# A nanobody against a Clostridium DUF1659 protein

## The starting design and how it sits

The starting design is a nanobody (VHH) that rests against a largely hydrophobic patch on a DUF1659 domain-containing protein from Clostridium. All structures and outcomes described here are predictions from models, with no experiment behind them.

Target sequence: MAVTSNINKRQLSLNYATLNSKGKQINKSINFKNIDTAASLDNIYYIGNEISKLLSVTISNIATVDNSTITA

Starting design: QVQLQESGGGLVQAGGSLRLSCAASGSISSLNIMGWYRQAPGKEREFVAAIINGTEIKYRDSVKGRFTISRDNAKNTVYLQMNSLKPEDTAVYYCAAIKISSNGAAIYWGQGTQVTVSS

Residues are numbered sequentially along each chain, not by an antibody scheme. The target's Phe32, on a strand, is surrounded by the binder's Asn32 and Ile33 from CDR1, Ile52 from CDR2 and Ile100 from CDR3. The target's Leu54, on a helix, meets the binder's Ile98 and Ile107 along with framework Tyr37, which also hydrogen-bonds to its backbone. The binder's Phe47 and Lys58 cover the stretch from target Leu55 to Val57.

## CDR3 and CDR1 around the hydrophobic patch

The first candidate makes the change S102Q in CDR3, where the serine lies against target Asp36 and hydrogen-bonds to it. The modelled interface is about as good as before, and serine stays. Glutamine still touches target Asp36, reaches Ala39 and makes a backbone hydrogen bond to Asn43, but it gives up the bond to Asp36, so gains and losses may cancel.

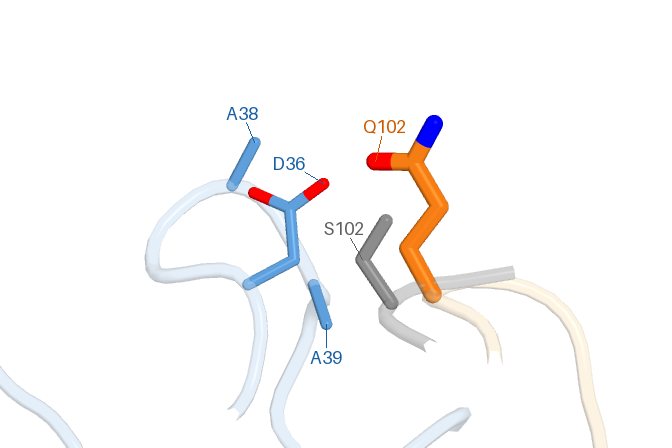
S102Q beside target Asp36, Ala38 and Ala39, with the old side chain in gray, the new one in orange and target residues in blue. Dashes in these pictures mark polar contacts in a single prediction; the text goes by what most predictions agree on, which may be fewer bonds.

I33Y replaces a CDR1 isoleucine that contacts target Phe32 and Leu55. This candidate underperforms in silico and is dropped. It cannot be placed reliably on the target, so its contacts are unknown; a long aromatic side chain with a polar tip may fit poorly between these hydrophobic residues.

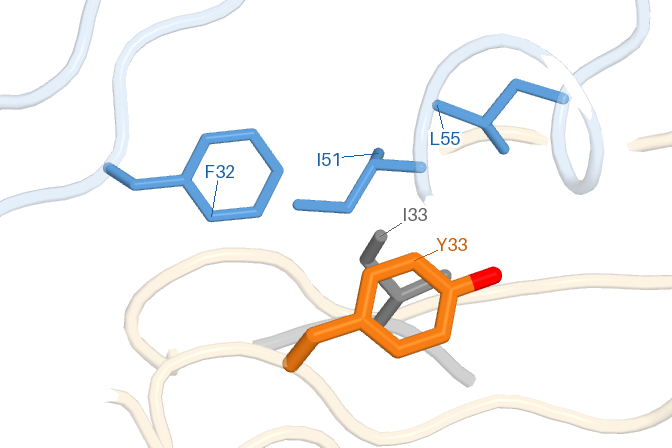
I33Y with target Phe32, Ile51 and Leu55.

S101L alters a CDR3 serine that only grazes target Ile47. The modelled interface improves, making this the best design so far. Leucine itself has just as little contact, but the binder's Ile100 now reaches target Ile35 and Ile47, and its Asn53 leans against target Phe32. The benefit seems indirect, perhaps through a loop shape that seats Ile100 more deeply.

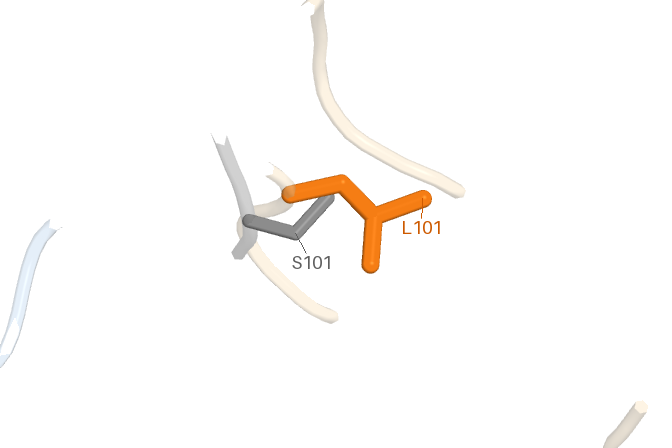
S101L, with no target residue near enough to be drawn.

With Leu101 carried forward, N103Y changes a CDR3 asparagine at the fringe of target Asn43. The candidate is level with the best design so far and is not kept. Tyrosine skims target Asn43, Tyr46 and Ile47, probably burying too little of its ring to matter.

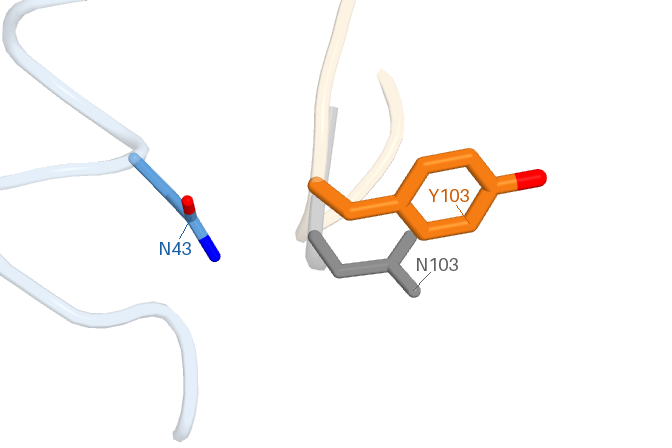
N103Y with target Asn43.

## Between the target's strand and helix

N53F removes a CDR2 asparagine that hydrogen-bonds to the backbone of target Asn31 and touches target Phe32. The modelled interface deteriorates sharply, and asparagine is retained. No dependable arrangement of the complex emerges. Phenylalanine has no side-chain donor or acceptor, so losing the polar link to the strand is a plausible cause.

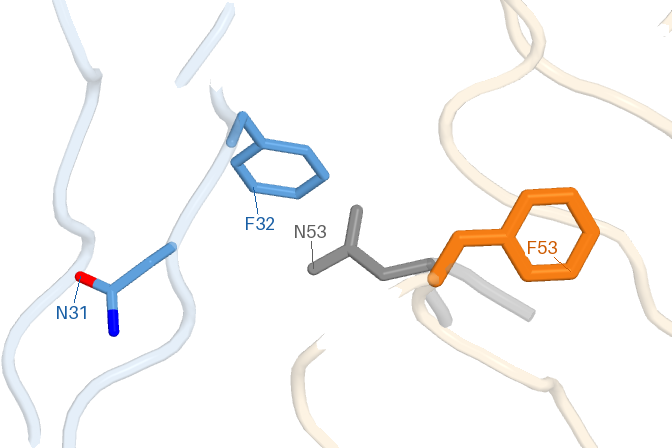
N53F with target Asn31 and Phe32.

I100V shortens the CDR3 residue that sits among target Phe32, Ile35, Ile47 and Ile51. In silico, the candidate underperforms, so isoleucine stays. Valine holds only target Phe32, and the binder's Asn53 loses its own contact with that ring. Isoleucine's extra carbon appears necessary to span the hydrophobic space from strand to helix.

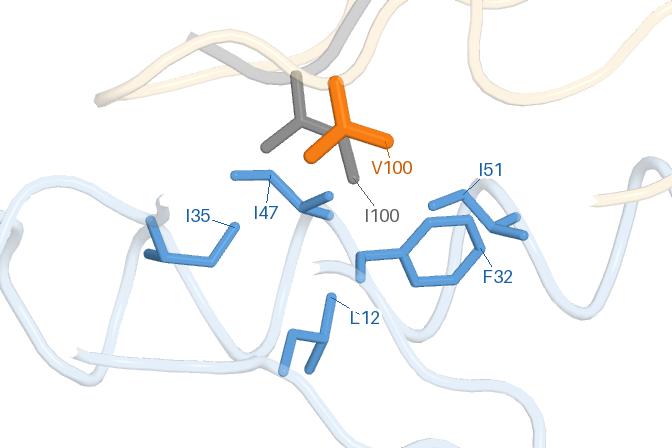
I100V among target Leu12, Phe32, Ile35, Ile47 and Ile51.

I107V shortens another CDR3 isoleucine, this one resting against target Leu54. The candidate outperforms the best design so far in silico and takes its place. Valine maintains that contact, while the binder's Ala105 settles against target Glu50 and forms a backbone hydrogen bond to it. Less bulk here may let the loop approach the helix more closely.

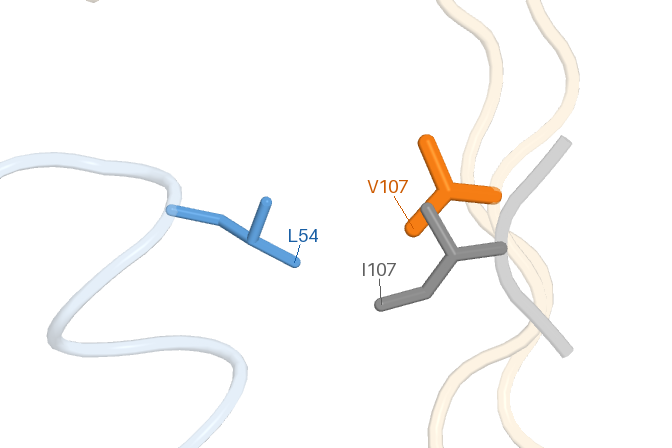
I107V with target Leu54.

## CDR2 along the target's strand and loop

On the design carrying Leu101 and Val107, N53L replaces the asparagine bonded to the backbone of target Asn31. The candidate underperforms by a wide margin in silico and is discarded. Leucine touches target Phe32, but the hydrogen bond is gone, and the binder's Ala105 no longer rests against target Glu50. Taken with N53F, this suggests that hydrophobic contact cannot stand in for an amide paired with the strand's backbone.

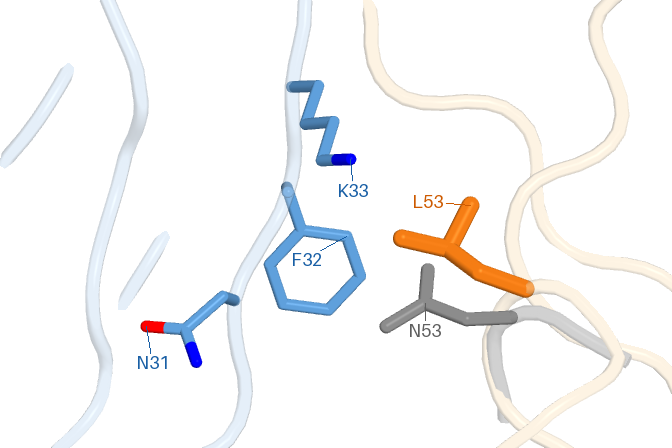
N53L with target Asn31, Phe32 and Lys33.

K58P changes a CDR2 lysine that lies against target Val57. The modelled interface deteriorates severely, and lysine stays. Proline makes no lasting contact with the target, and over in CDR3, binder Ala105 loses both its hydrogen bond and its packing with target Glu50. Proline restricts the backbone and lacks an amide hydrogen, so it may distort this segment and shift how the whole nanobody sits.

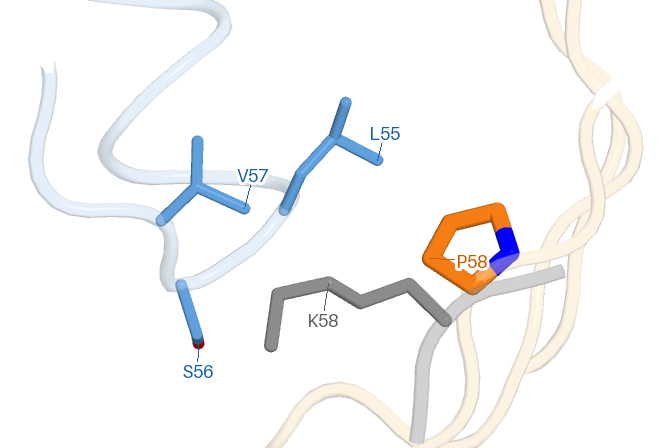
K58P with target Leu55, Ser56 and Val57.

E56L swaps out a CDR2 glutamate that brushes target Ser29 and Ile30. The computed outcome is essentially unchanged, and glutamate is kept. Leucine does make firmer contact with target Ile30, a sensible hydrophobic pairing, but apparently one too peripheral to count.

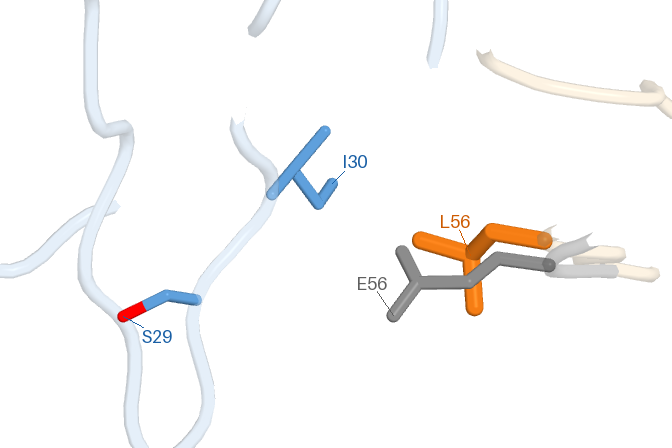
E56L with target Ser29 and Ile30.

## The helix-facing side of CDR3 and the rim of the interface

L101Y puts an aromatic ring in place of the CDR3 leucine, which has only glancing contact with target Ile47. A large deterioration of the modelled interface follows, so leucine remains. Tyrosine also just grazes that residue, but binder Ile100 loses target Ile35, and binder Ala105 loses its hold on target Glu50. As with S101L, the position seems to act through its neighbours, with leucine supporting a loop shape that serine and tyrosine favor less.

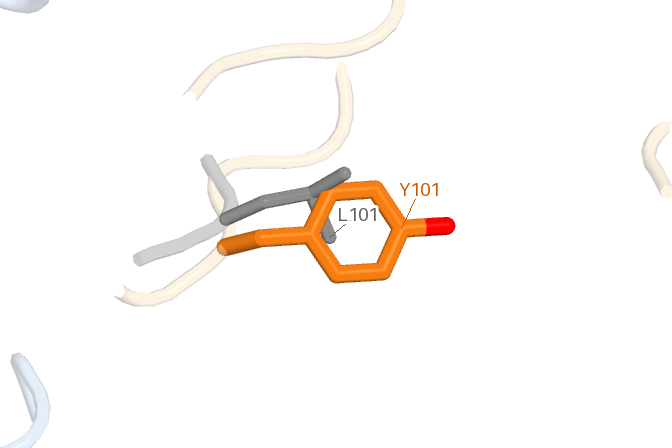
L101Y, with no target residue close enough to appear.

A105L enlarges the CDR3 alanine that touches target Glu50 and makes a backbone hydrogen bond to it. The modelled interface improves, and Leu105 joins Leu101 and Val107 in the best design so far. Leucine lies along target Glu50 and extends to Ile51. The hydrogen bond disappears, as does the contact between binder Val107 and target Leu54, so the added hydrophobic burial on the helix presumably outweighs both losses.

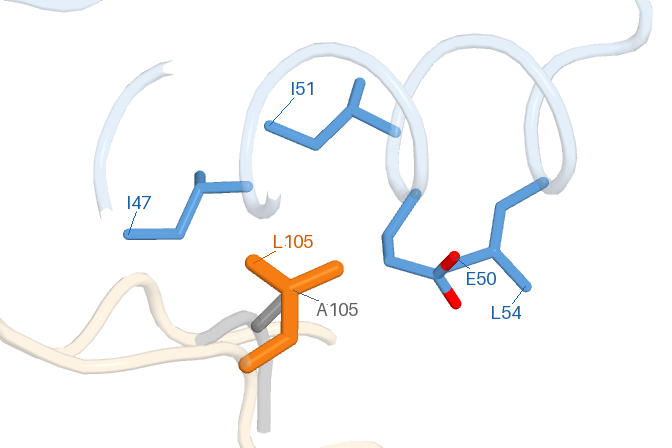
A105L with target Ile47, Glu50, Ile51 and Leu54.

I57L changes a CDR2 isoleucine that has no persistent contact with the target. The modelled interface holds steady, and the change is not carried forward. Leucine does not engage the target either, which likely explains why exchanging these similar side chains matters little.

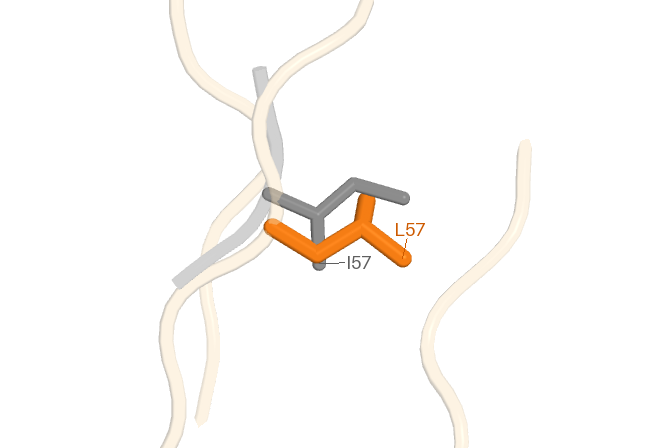
I57L, with no target residue within drawing range.

L105Y replaces the CDR3 leucine that lies against target Glu50 and Ile51. Against the best design so far, the candidate underperforms in silico and is set aside. Tyrosine contacts target Tyr46, Glu50 and Leu54 and hydrogen-bonds to Glu50, yet neither it nor binder Ile100 now reaches target Ile51. Covering that hydrophobic residue seems to be worth more than spreading across the helix surface.

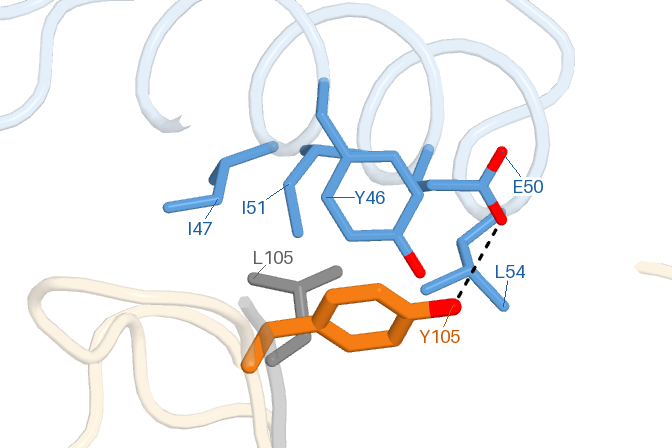
L105Y with target Tyr46, Ile47, Glu50, Ile51 and Leu54.

N103Y comes up again, now alongside Leu105 and Val107, with the asparagine lightly brushing target Asn43, Tyr46 and Ile47. The candidate performs about equally in silico, and asparagine stays. Tyrosine has the same faint contacts, suggesting that this position remains at the edge of the interface.

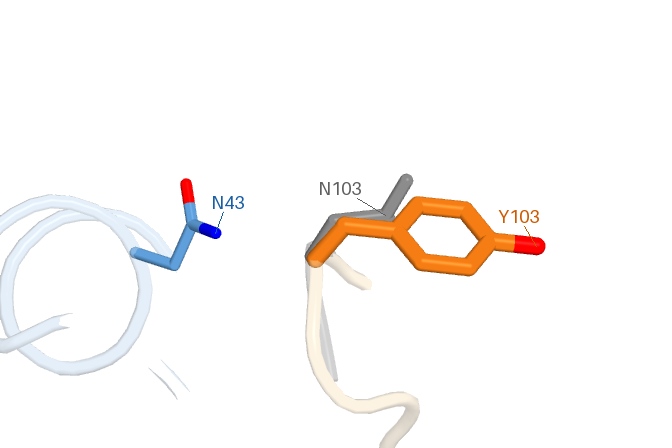
N103Y next to target Asn43.

I98Y changes an isoleucine near the base of CDR3 that presses against target Leu54. The modelled interface deteriorates, and isoleucine is retained. Tyrosine still touches target Leu54, and binder Ser102 even gains contact with target Ala39, so the contacts do not explain the result.

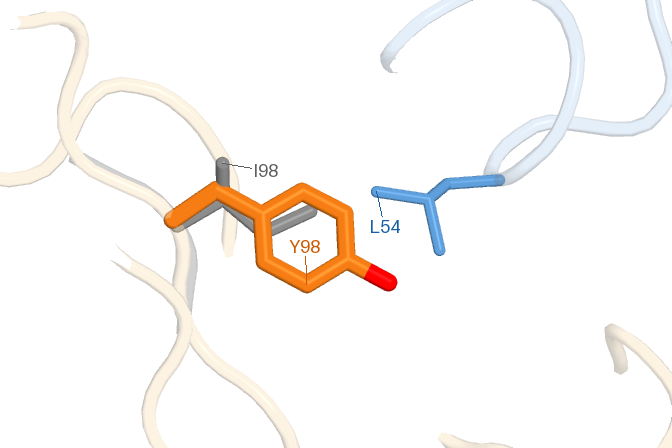
I98Y with target Leu54.

## The interface as a whole

The best design overall combines S101L, A105L and I107V, all in CDR3. It far outperforms the starting design in silico, and its interface is predicted with confidence.

Final design: QVQLQESGGGLVQAGGSLRLSCAASGSISSLNIMGWYRQAPGKEREFVAAIINGTEIKYRDSVKGRFTISRDNAKNTVYLQMNSLKPEDTAVYYCAAIKILSNGLAVYWGQGTQVTVSS

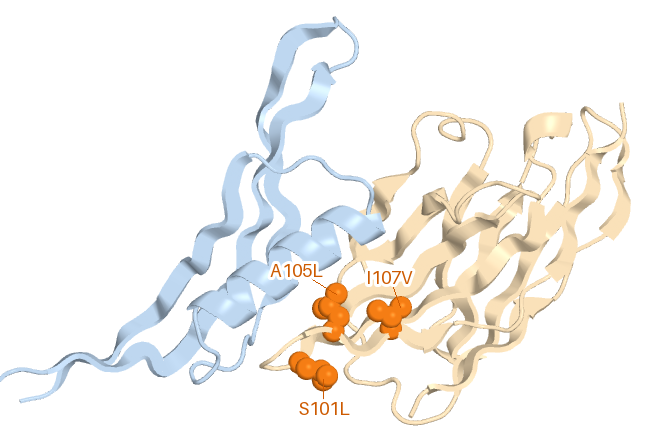
The whole final complex, with the target in pale blue, the binder in pale orange and the side chains that differ from the start as orange spheres.

The predictions favor a binder that covers the hydrophobic surface running from target Phe32 to the helix residues Ile47, Ile51, Leu54 and Leu55, mainly with aliphatic side chains. On the binder, Ile100 bridges strand and helix, Leu105 reaches target Ile51, Ile33 and Ile52 each link target Phe32 and Leu55, and Ile98 covers target Leu54. Framework Tyr37 and Phe47 extend this surface, although no candidate tests them or Ile52.

Around that core, the models prefer asparagine at binder position 53, for its hydrogen bond to the target's strand, and lysine over proline at 58. Leucine at 101 and valine at 107 appear to help by positioning CDR3. The changes tried at binder positions 56, 57, 102 and 103 make little difference.

The predictions argue against tyrosine at binder positions 33, 98, 101 and 105, a shorter side chain at 100, hydrophobic replacements at 53 and proline at 58. They favor well-fitting aliphatic packing at the centre, with the polar link to the strand left intact.